# Fitting a nanobody to a rotifer ubiquitin-like domain

Our target is a ubiquitin-like domain-containing protein from Bdelloidea, the bdelloid rotifers.

Here is its sequence, possibly a single domain: MVKVWVQCDKNTSEKIKIGPDSDIDDLKQKIFGKADKGKYQATYKGHVLRPSAKVPQDTTDETSIIFSKIGDGPTPGL

The site lies where a strand, E14 to I18, meets a helix, D26 to F32, and it mixes charged and hydrophobic side chains.

Our starting binder is this nanobody: QVQLVESGGGLVQAGGSLRLSCTASGYDFEFSAMAWYRQAPGKERELVAAIMILGHTKYADSVKGRFTISRDNTKNTVSLQMDSLKPEDTAVYYCNANDYDLDTGKEYNFWGQGTQVTVSS

Computed backbone of the complex, before any changes:
């Protein structure tokens, strides 16, 4: 398990544990749930990370992965 | 072993309030999404509210503005404050923990036994 710094809203960074081979899709599912993960986009150091990209392992509380909402829809489940 | 124990159900008049509570044990609570589902007779179980590991919340449209989900990771509890209750809120309410295992990519769901909420008109 490794730790990653993320920022989902506001300016608050949070640290969470992930697997060493986790990708951005996995991270989105952990944070937002399976139904909503597609509504969010990840950026890191100004670059959009594709869902299949490995989660960066050099994050800090000052340089975190930022999730931004890119769509709305019904909330059917987790 | 995972246990989810609900409390706070009961009989209440329309317009009233109830607070459901669920206490979890046997797993790493802060890394699971927590939810309340409900099932009325003859209907499928439906999501009422969810709260994700970092505090993001979701609500069914039918309960938005009336119900509030919250979690306390120090007490391993998730709560559902239900205000302005209506007869159509009558159901068995189930606590759910959803654990997405980042090592395997598998989801695990754990369920409580349910607590009855009855709203009389």
């Amino acid at each position: 398990m490794v730790k990653v710094w993320v920022q989902c809203d506001k300016n608050t960074s949070e640290k969470i544990k992930i697997g060493p081979d986790s990708d951005i899709d996995d991270l989105k599912q952990k944070i937002f749930g399976k139904a909503d993960k597609g509504k969010y986009q990840a950026t890191y150091k100004g670059h959009v990370l594709r869902p299949s990209a490995k989660v960066p392992q050099d994050t800090t509380d000052e340089t975190s992965i930022i999730f931004s909402k890119i769509g709305d829809g019904p909330t059917p489940g987790l | 072993q995972v246990q989810l124990v609900e409390s706070g159900g009961g009989l209440v008049q329309a317009g009233g309030s109830l607070r459901l509570s669920c206490t979890a044990s046997g797993y790493d609570f802060e890394f699971s999404a927590m939810a309340w589902y409900r099932q009325a007779p003859g209907k499928e179980r439906e999501l009422v509210a969810a709260i994700m590991i970092l505090g993001h919340t979701k609500y069914a449209d039918s309960v938005k503005g009336r119900f509030t989900i919250s979690r306390d990771n120090t007490k391993n509890t998730v709560s559902l404050q239900m205000d302005s209750l209506k007869p159509e809120d009558t159901a068995v309410y189930y606590c759910n923990a959803n654990d997405y295992d980042l090592d395997t990519g598998k989801e695990y769901n754990f369920w409580g036994q349910g607590t009855q909420v009855t709203v009389s008109s």

We number each chain sequentially, without an antibody scheme, and call the best design so far the baseline. Every structure and every shift in binding we discuss is computed rather than measured.

## Round 1: D28W/K58N

The predicted binding call for D28W/K58N is a loss. In the binder's CDR1 loop, D28 forms a salt bridge with target K17, whereas tryptophan finds no lasting partner. In CDR2, K58 pairs with target D36 and hydrogen-bonds to the backbone of F32 and G77; asparagine only grazes A35 and D36. Losing the charge pairs probably hurts, but we cannot apportion the blame.

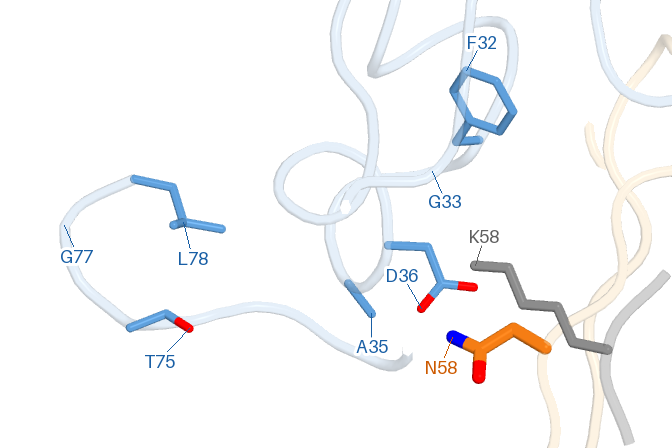
K58N near target F32, D36 and G77, with the old side chain gray, the new one orange and target residues blue. Only one of the repeated predictions is pictured each time, with dashes for its possible hydrogen bonds; only those that persist from model to model count as bonds in the text.

## Round 2: F29N/E30T

We examine F29N/E30T, and the computed result is rough parity with the baseline. Both CDR1 positions begin without stable contacts. The pose shifts, N29 rests against target K17, and the T30 backbone hydrogen-bonds to target K30. Binder K58 loses contacts with target F32 and D36, perhaps offsetting the gains. We keep neither change.

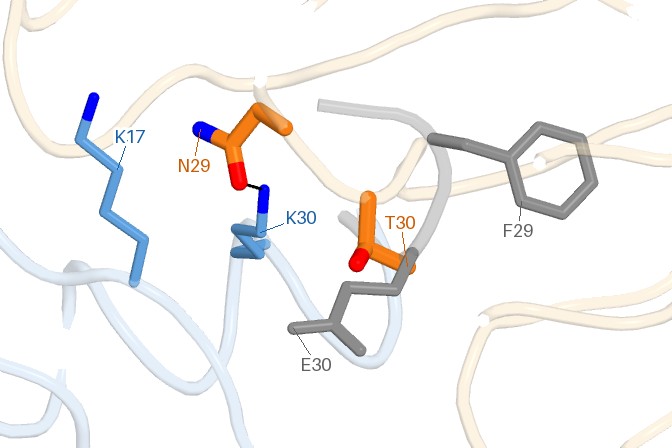
F29N/E30T near target K17 and K30, with the old binder laid onto the new pose.

## Round 3: E30T

The sequence containing E30T alone is predicted to bind more loosely. Neither glutamate nor threonine holds on to the target here, so the contacts leave this loss unexplained.

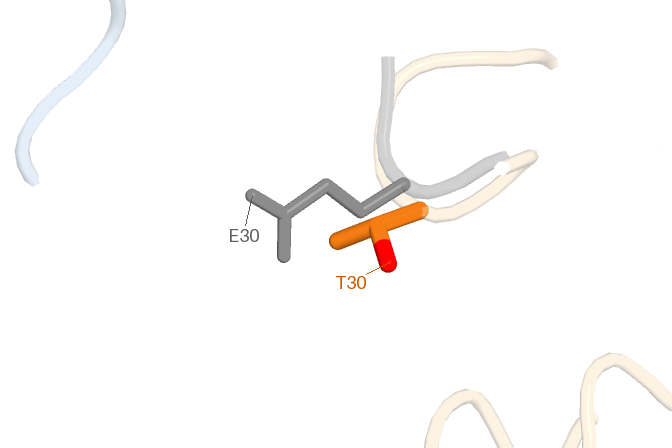
E30T, with no target residue close enough to draw.

## Round 4: I53M

I53M appears strongly detrimental to modelled binding. In CDR2, isoleucine lies against target K30, and methionine reaches I16 as well. Despite that reach, a flexible chain may fit less well than a compact, branched one.

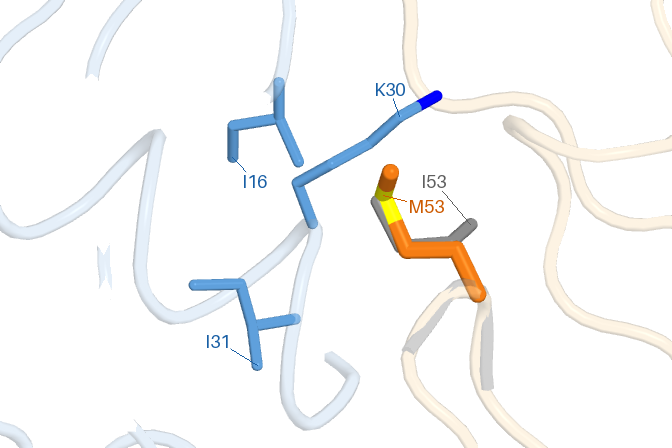
I53M beside target I16, K30 and I31.

## Round 5: Y59F/N98L

With Y59F/N98L, the predicted interaction suffers badly. Position 59 in CDR2 has no persistent target contact before or after, while in CDR3, leucine loses the contact N98 makes with target L78. Both changes remove polar groups that might support the nanobody's own structure, and either could be responsible.

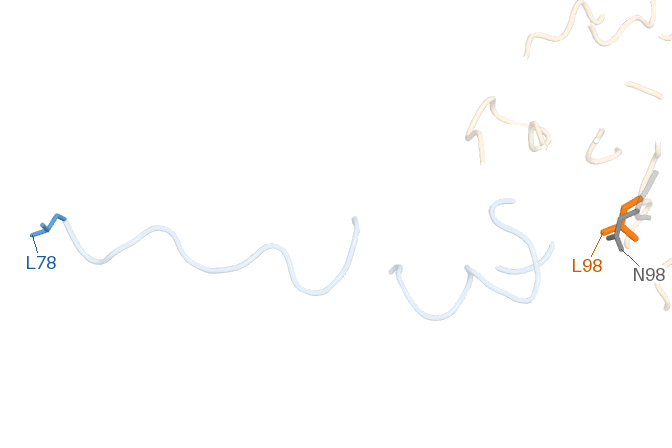
N98L beside target L78.

## Round 6: A50F

For A50F, the computed call is a large loss. This CDR2 alanine just brushes target L78; with phenylalanine, the binder cannot be placed reliably. Perhaps the ring has no room, but we have no trustworthy contacts to check.

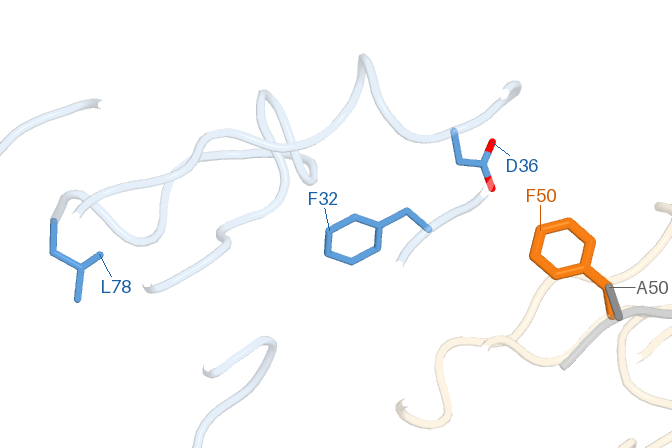
A50F with target F32, D36 and L78.

## Round 7: I53K/D99T

We turn to I53K/D99T, and predicted binding falls far below the baseline. Both original residues meet target K30: I53 leans against it, and D99 in CDR3 forms a salt bridge. The variant's pose is uncertain, but adding a positive charge and removing a negative one beside a lysine is plausibly unfavorable.

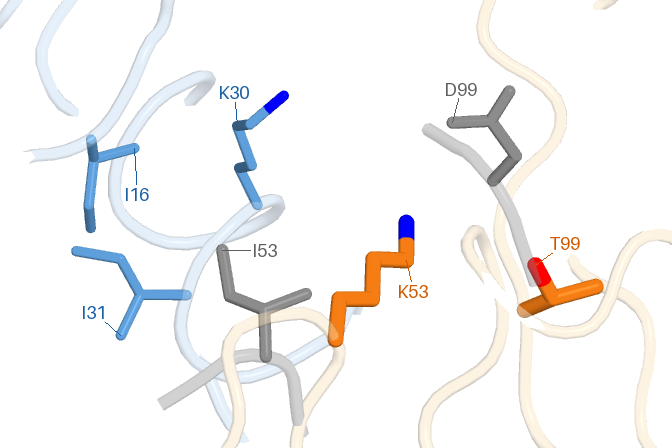
I53K/D99T with target I16, K30 and I31.

## Round 8: E107D

The sequence containing E107D is expected to bind about as tightly as before. In CDR3, glutamate skims target Q29 and K34, while the shorter aspartate hydrogen-bonds to Q29. Competition from water may leave that bond worth little. We keep E107.

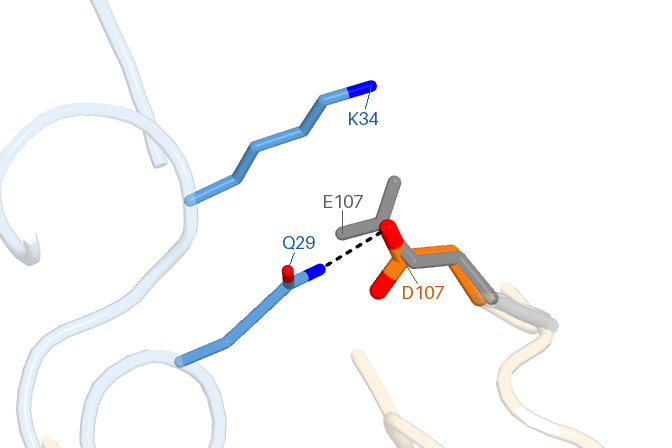
E107D near target Q29 and K34.

## Round 9: D28E/D103A

D28E/D103A appears inconsequential for predicted binding. The salt bridge from binder D28 to target K17 fades to a glancing contact, and alanine in CDR3 loses D103's contact with target M1. Those contacts may be dispensable in this pose, or the changes may compensate for each other. The starting design remains our baseline.

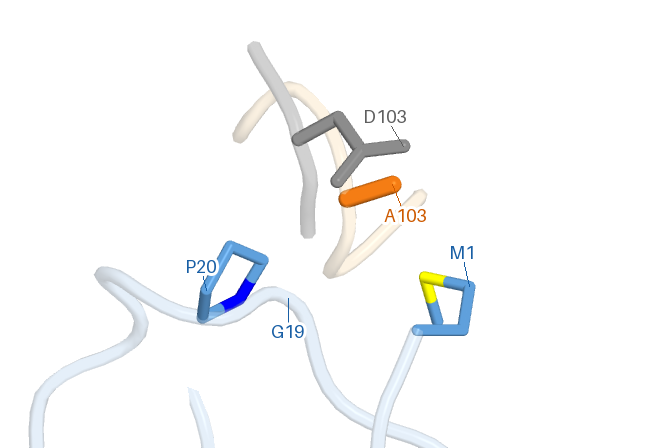
D103A near target M1, G19 and P20.

## Round 10: L102G

With L102G, the modelled interaction is essentially unaffected. This CDR3 leucine sits against target I18, D26 and K30, whereas glycine merely grazes S22 and D26. New contacts may compensate: binder I53 reaches target I31, and binder D103 engages target G19 and the D21 backbone. We retain leucine.

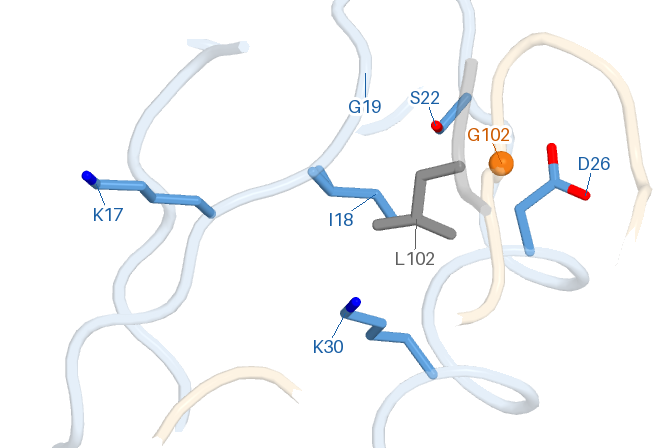
L102G among target I18, S22, D26 and K30.

## Round 11: F29N/D103V

The predicted call for F29N/D103V is a gain. N29 lightly touches target K17 and K30, where phenylalanine has no regular partner. V103 keeps target M1 and adds K17, plausibly because valine suits their hydrocarbon portions.

The pose also shifts. Binder D28 gains a backbone hydrogen bond to target K17, and binder E30 and S32 gain hydrogen bonds to target K30. Binder F31 and I53 lose contacts with that lysine, and K58 loses its bond to target F32. We cannot credit either change alone, and both enter the baseline.

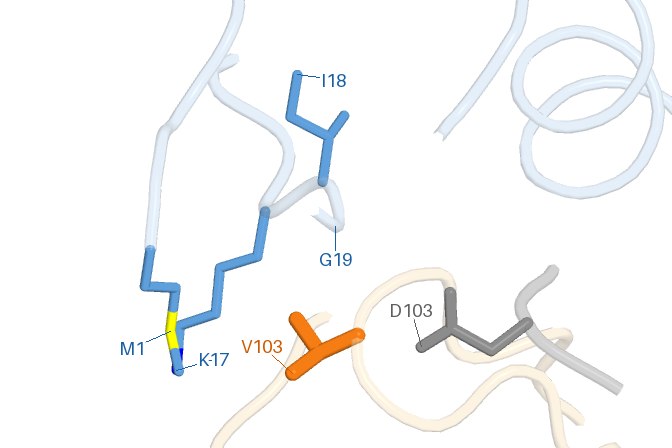
D103V near target M1, K17 and I18, with the old binder laid onto the new pose.

## Round 12: H56Q

We examine H56Q, and the computed result is a gain over the baseline. In the current pose, this CDR2 histidine contacts target C8; glutamine lies against F32 instead. Its flexible chain and flat amide may settle well on the aromatic ring. We carry Q56 forward.

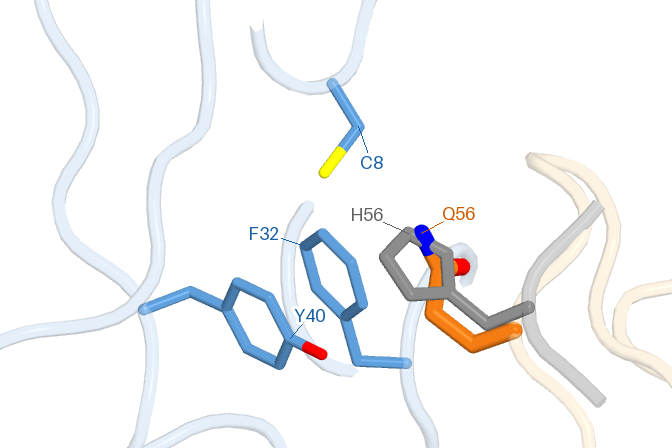
H56Q near target C8, F32 and Y40.

## Round 13: Y100W/L102Y

The sequence containing Y100W/L102Y is predicted to bind far more loosely. In CDR3, tryptophan stays against target D26 and Q29 but loses tyrosine's hydrogen bond to D26 and its contact with K30. Y102 moves toward target D21 and S22, giving up I18, L27, K30 and a backbone hydrogen bond with G19. Together, the larger rings seem to draw the loop away from target K30.

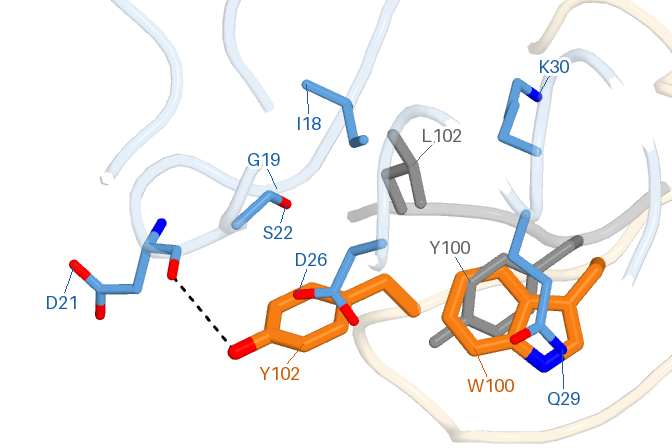
Y100W/L102Y among target I18, D21, D26, Q29 and K30.

## Round 14: L102A

L102A appears detrimental to computed binding. Alanine keeps target I18 and D26 but loses L27, K30 and the G19 backbone bond, while binder V103 lets go of target M1. Why, then, is glycine tolerated in round 10? Possibly leucine matters more in the shifted pose, and D103 is no longer there to compensate.

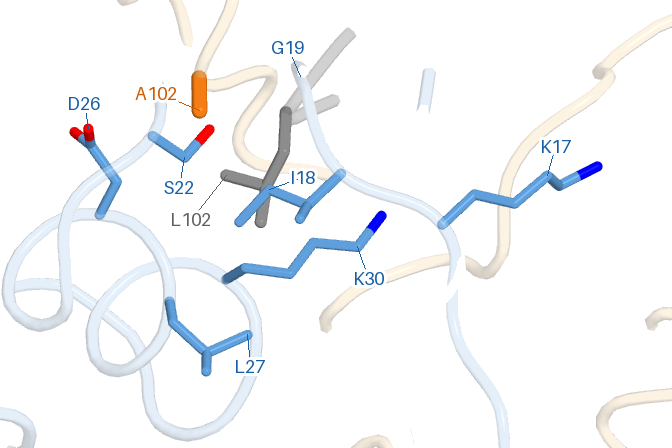
L102A among target I18, G19, D26, L27 and K30.

## Round 15: E30T/Y100H

With E30T/Y100H, the predicted interaction benefits. T30 trades glutamate's hydrogen bond to the target K17 backbone for one to the K15 backbone, nestles against I16 and keeps its own backbone bond to K30. Threonine's hydroxyl and methyl seem suited to this strand. H100 retains target Q29 and K30 but releases D26. Elsewhere, binder N29 engages target K17, and framework N73 reaches target E14.

Since E30T alone loses in round 3, any benefit from it presumably depends on the newer pose or on H100. We keep both changes.

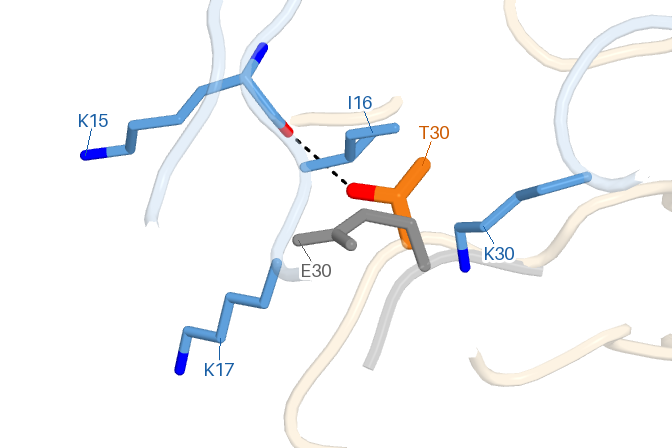
E30T beside target K15, I16, K17 and K30.

## Round 16: S32E

The computed call for S32E is a large loss. This CDR1 serine hydrogen-bonds to the backbone of target K30; glutamate simply rests against that residue. The pose shifts, and although binder T30 gains bonds to target K17, binder D28 and N29 lose contacts there. A small hydrogen-bond donor probably fits better than a long carboxylate, even near a lysine. We keep serine.

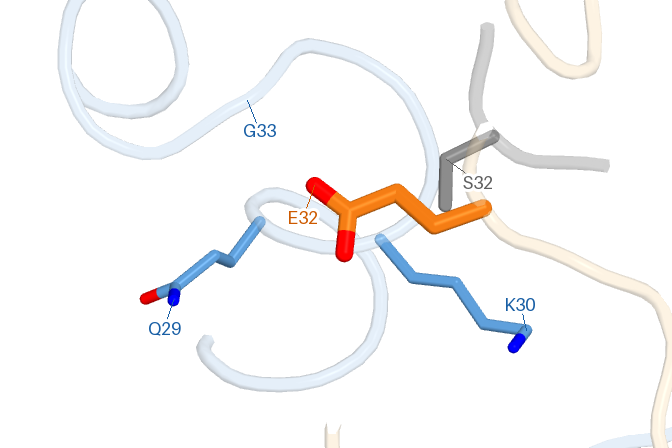
S32E near target Q29, K30 and G33.

## What this target wants

Our best design comes from round 15. It carries F29N/E30T/H56Q/Y100H/D103V, has a confidently modelled interface, and is predicted to bind far better than the start.

Here is its sequence: QVQLVESGGGLVQAGGSLRLSCTASGYDNTFSAMAWYRQAPGKERELVAAIMILGQTKYADSVKGRFTISRDNTKNTVSLQMDSLKPEDTAVYYCNANDHDLVTGKEYNFWGQGTQVTVSS

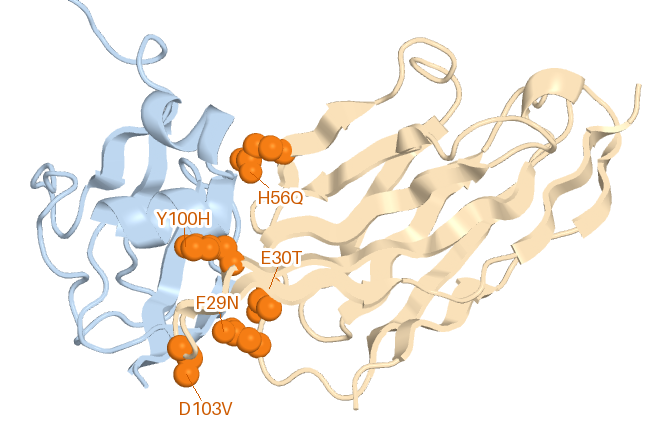
The final complex, with the target pale blue, the binder pale orange and side chains that differ from the start as orange spheres.

The predictions favor surrounding target K30 with the binder's acidic D99, small hydroxyl-bearing S32, branched I53 and compact H100 ring. Along the target strand from K15 to K17, they favor short polar residues, D28, N29 and T30, that make hydrogen bonds involving the backbone. Hydrophobic M52 and L54, joined by Q56, cover target F32, while aliphatic L102 and V103 cover the area around target I18. Several of these preferences rest on paired changes, and those for M52 and L54 on contacts alone.

The predictions discourage bulk at binder position 50, methionine at 53, glutamate at 32, larger rings at 100 and 102 together, and the pairs I53K/D99T, Y59F/N98L and D28W/K58N. In the later pose, they also discourage trimming L102, so we should judge each side chain in the pose it will occupy.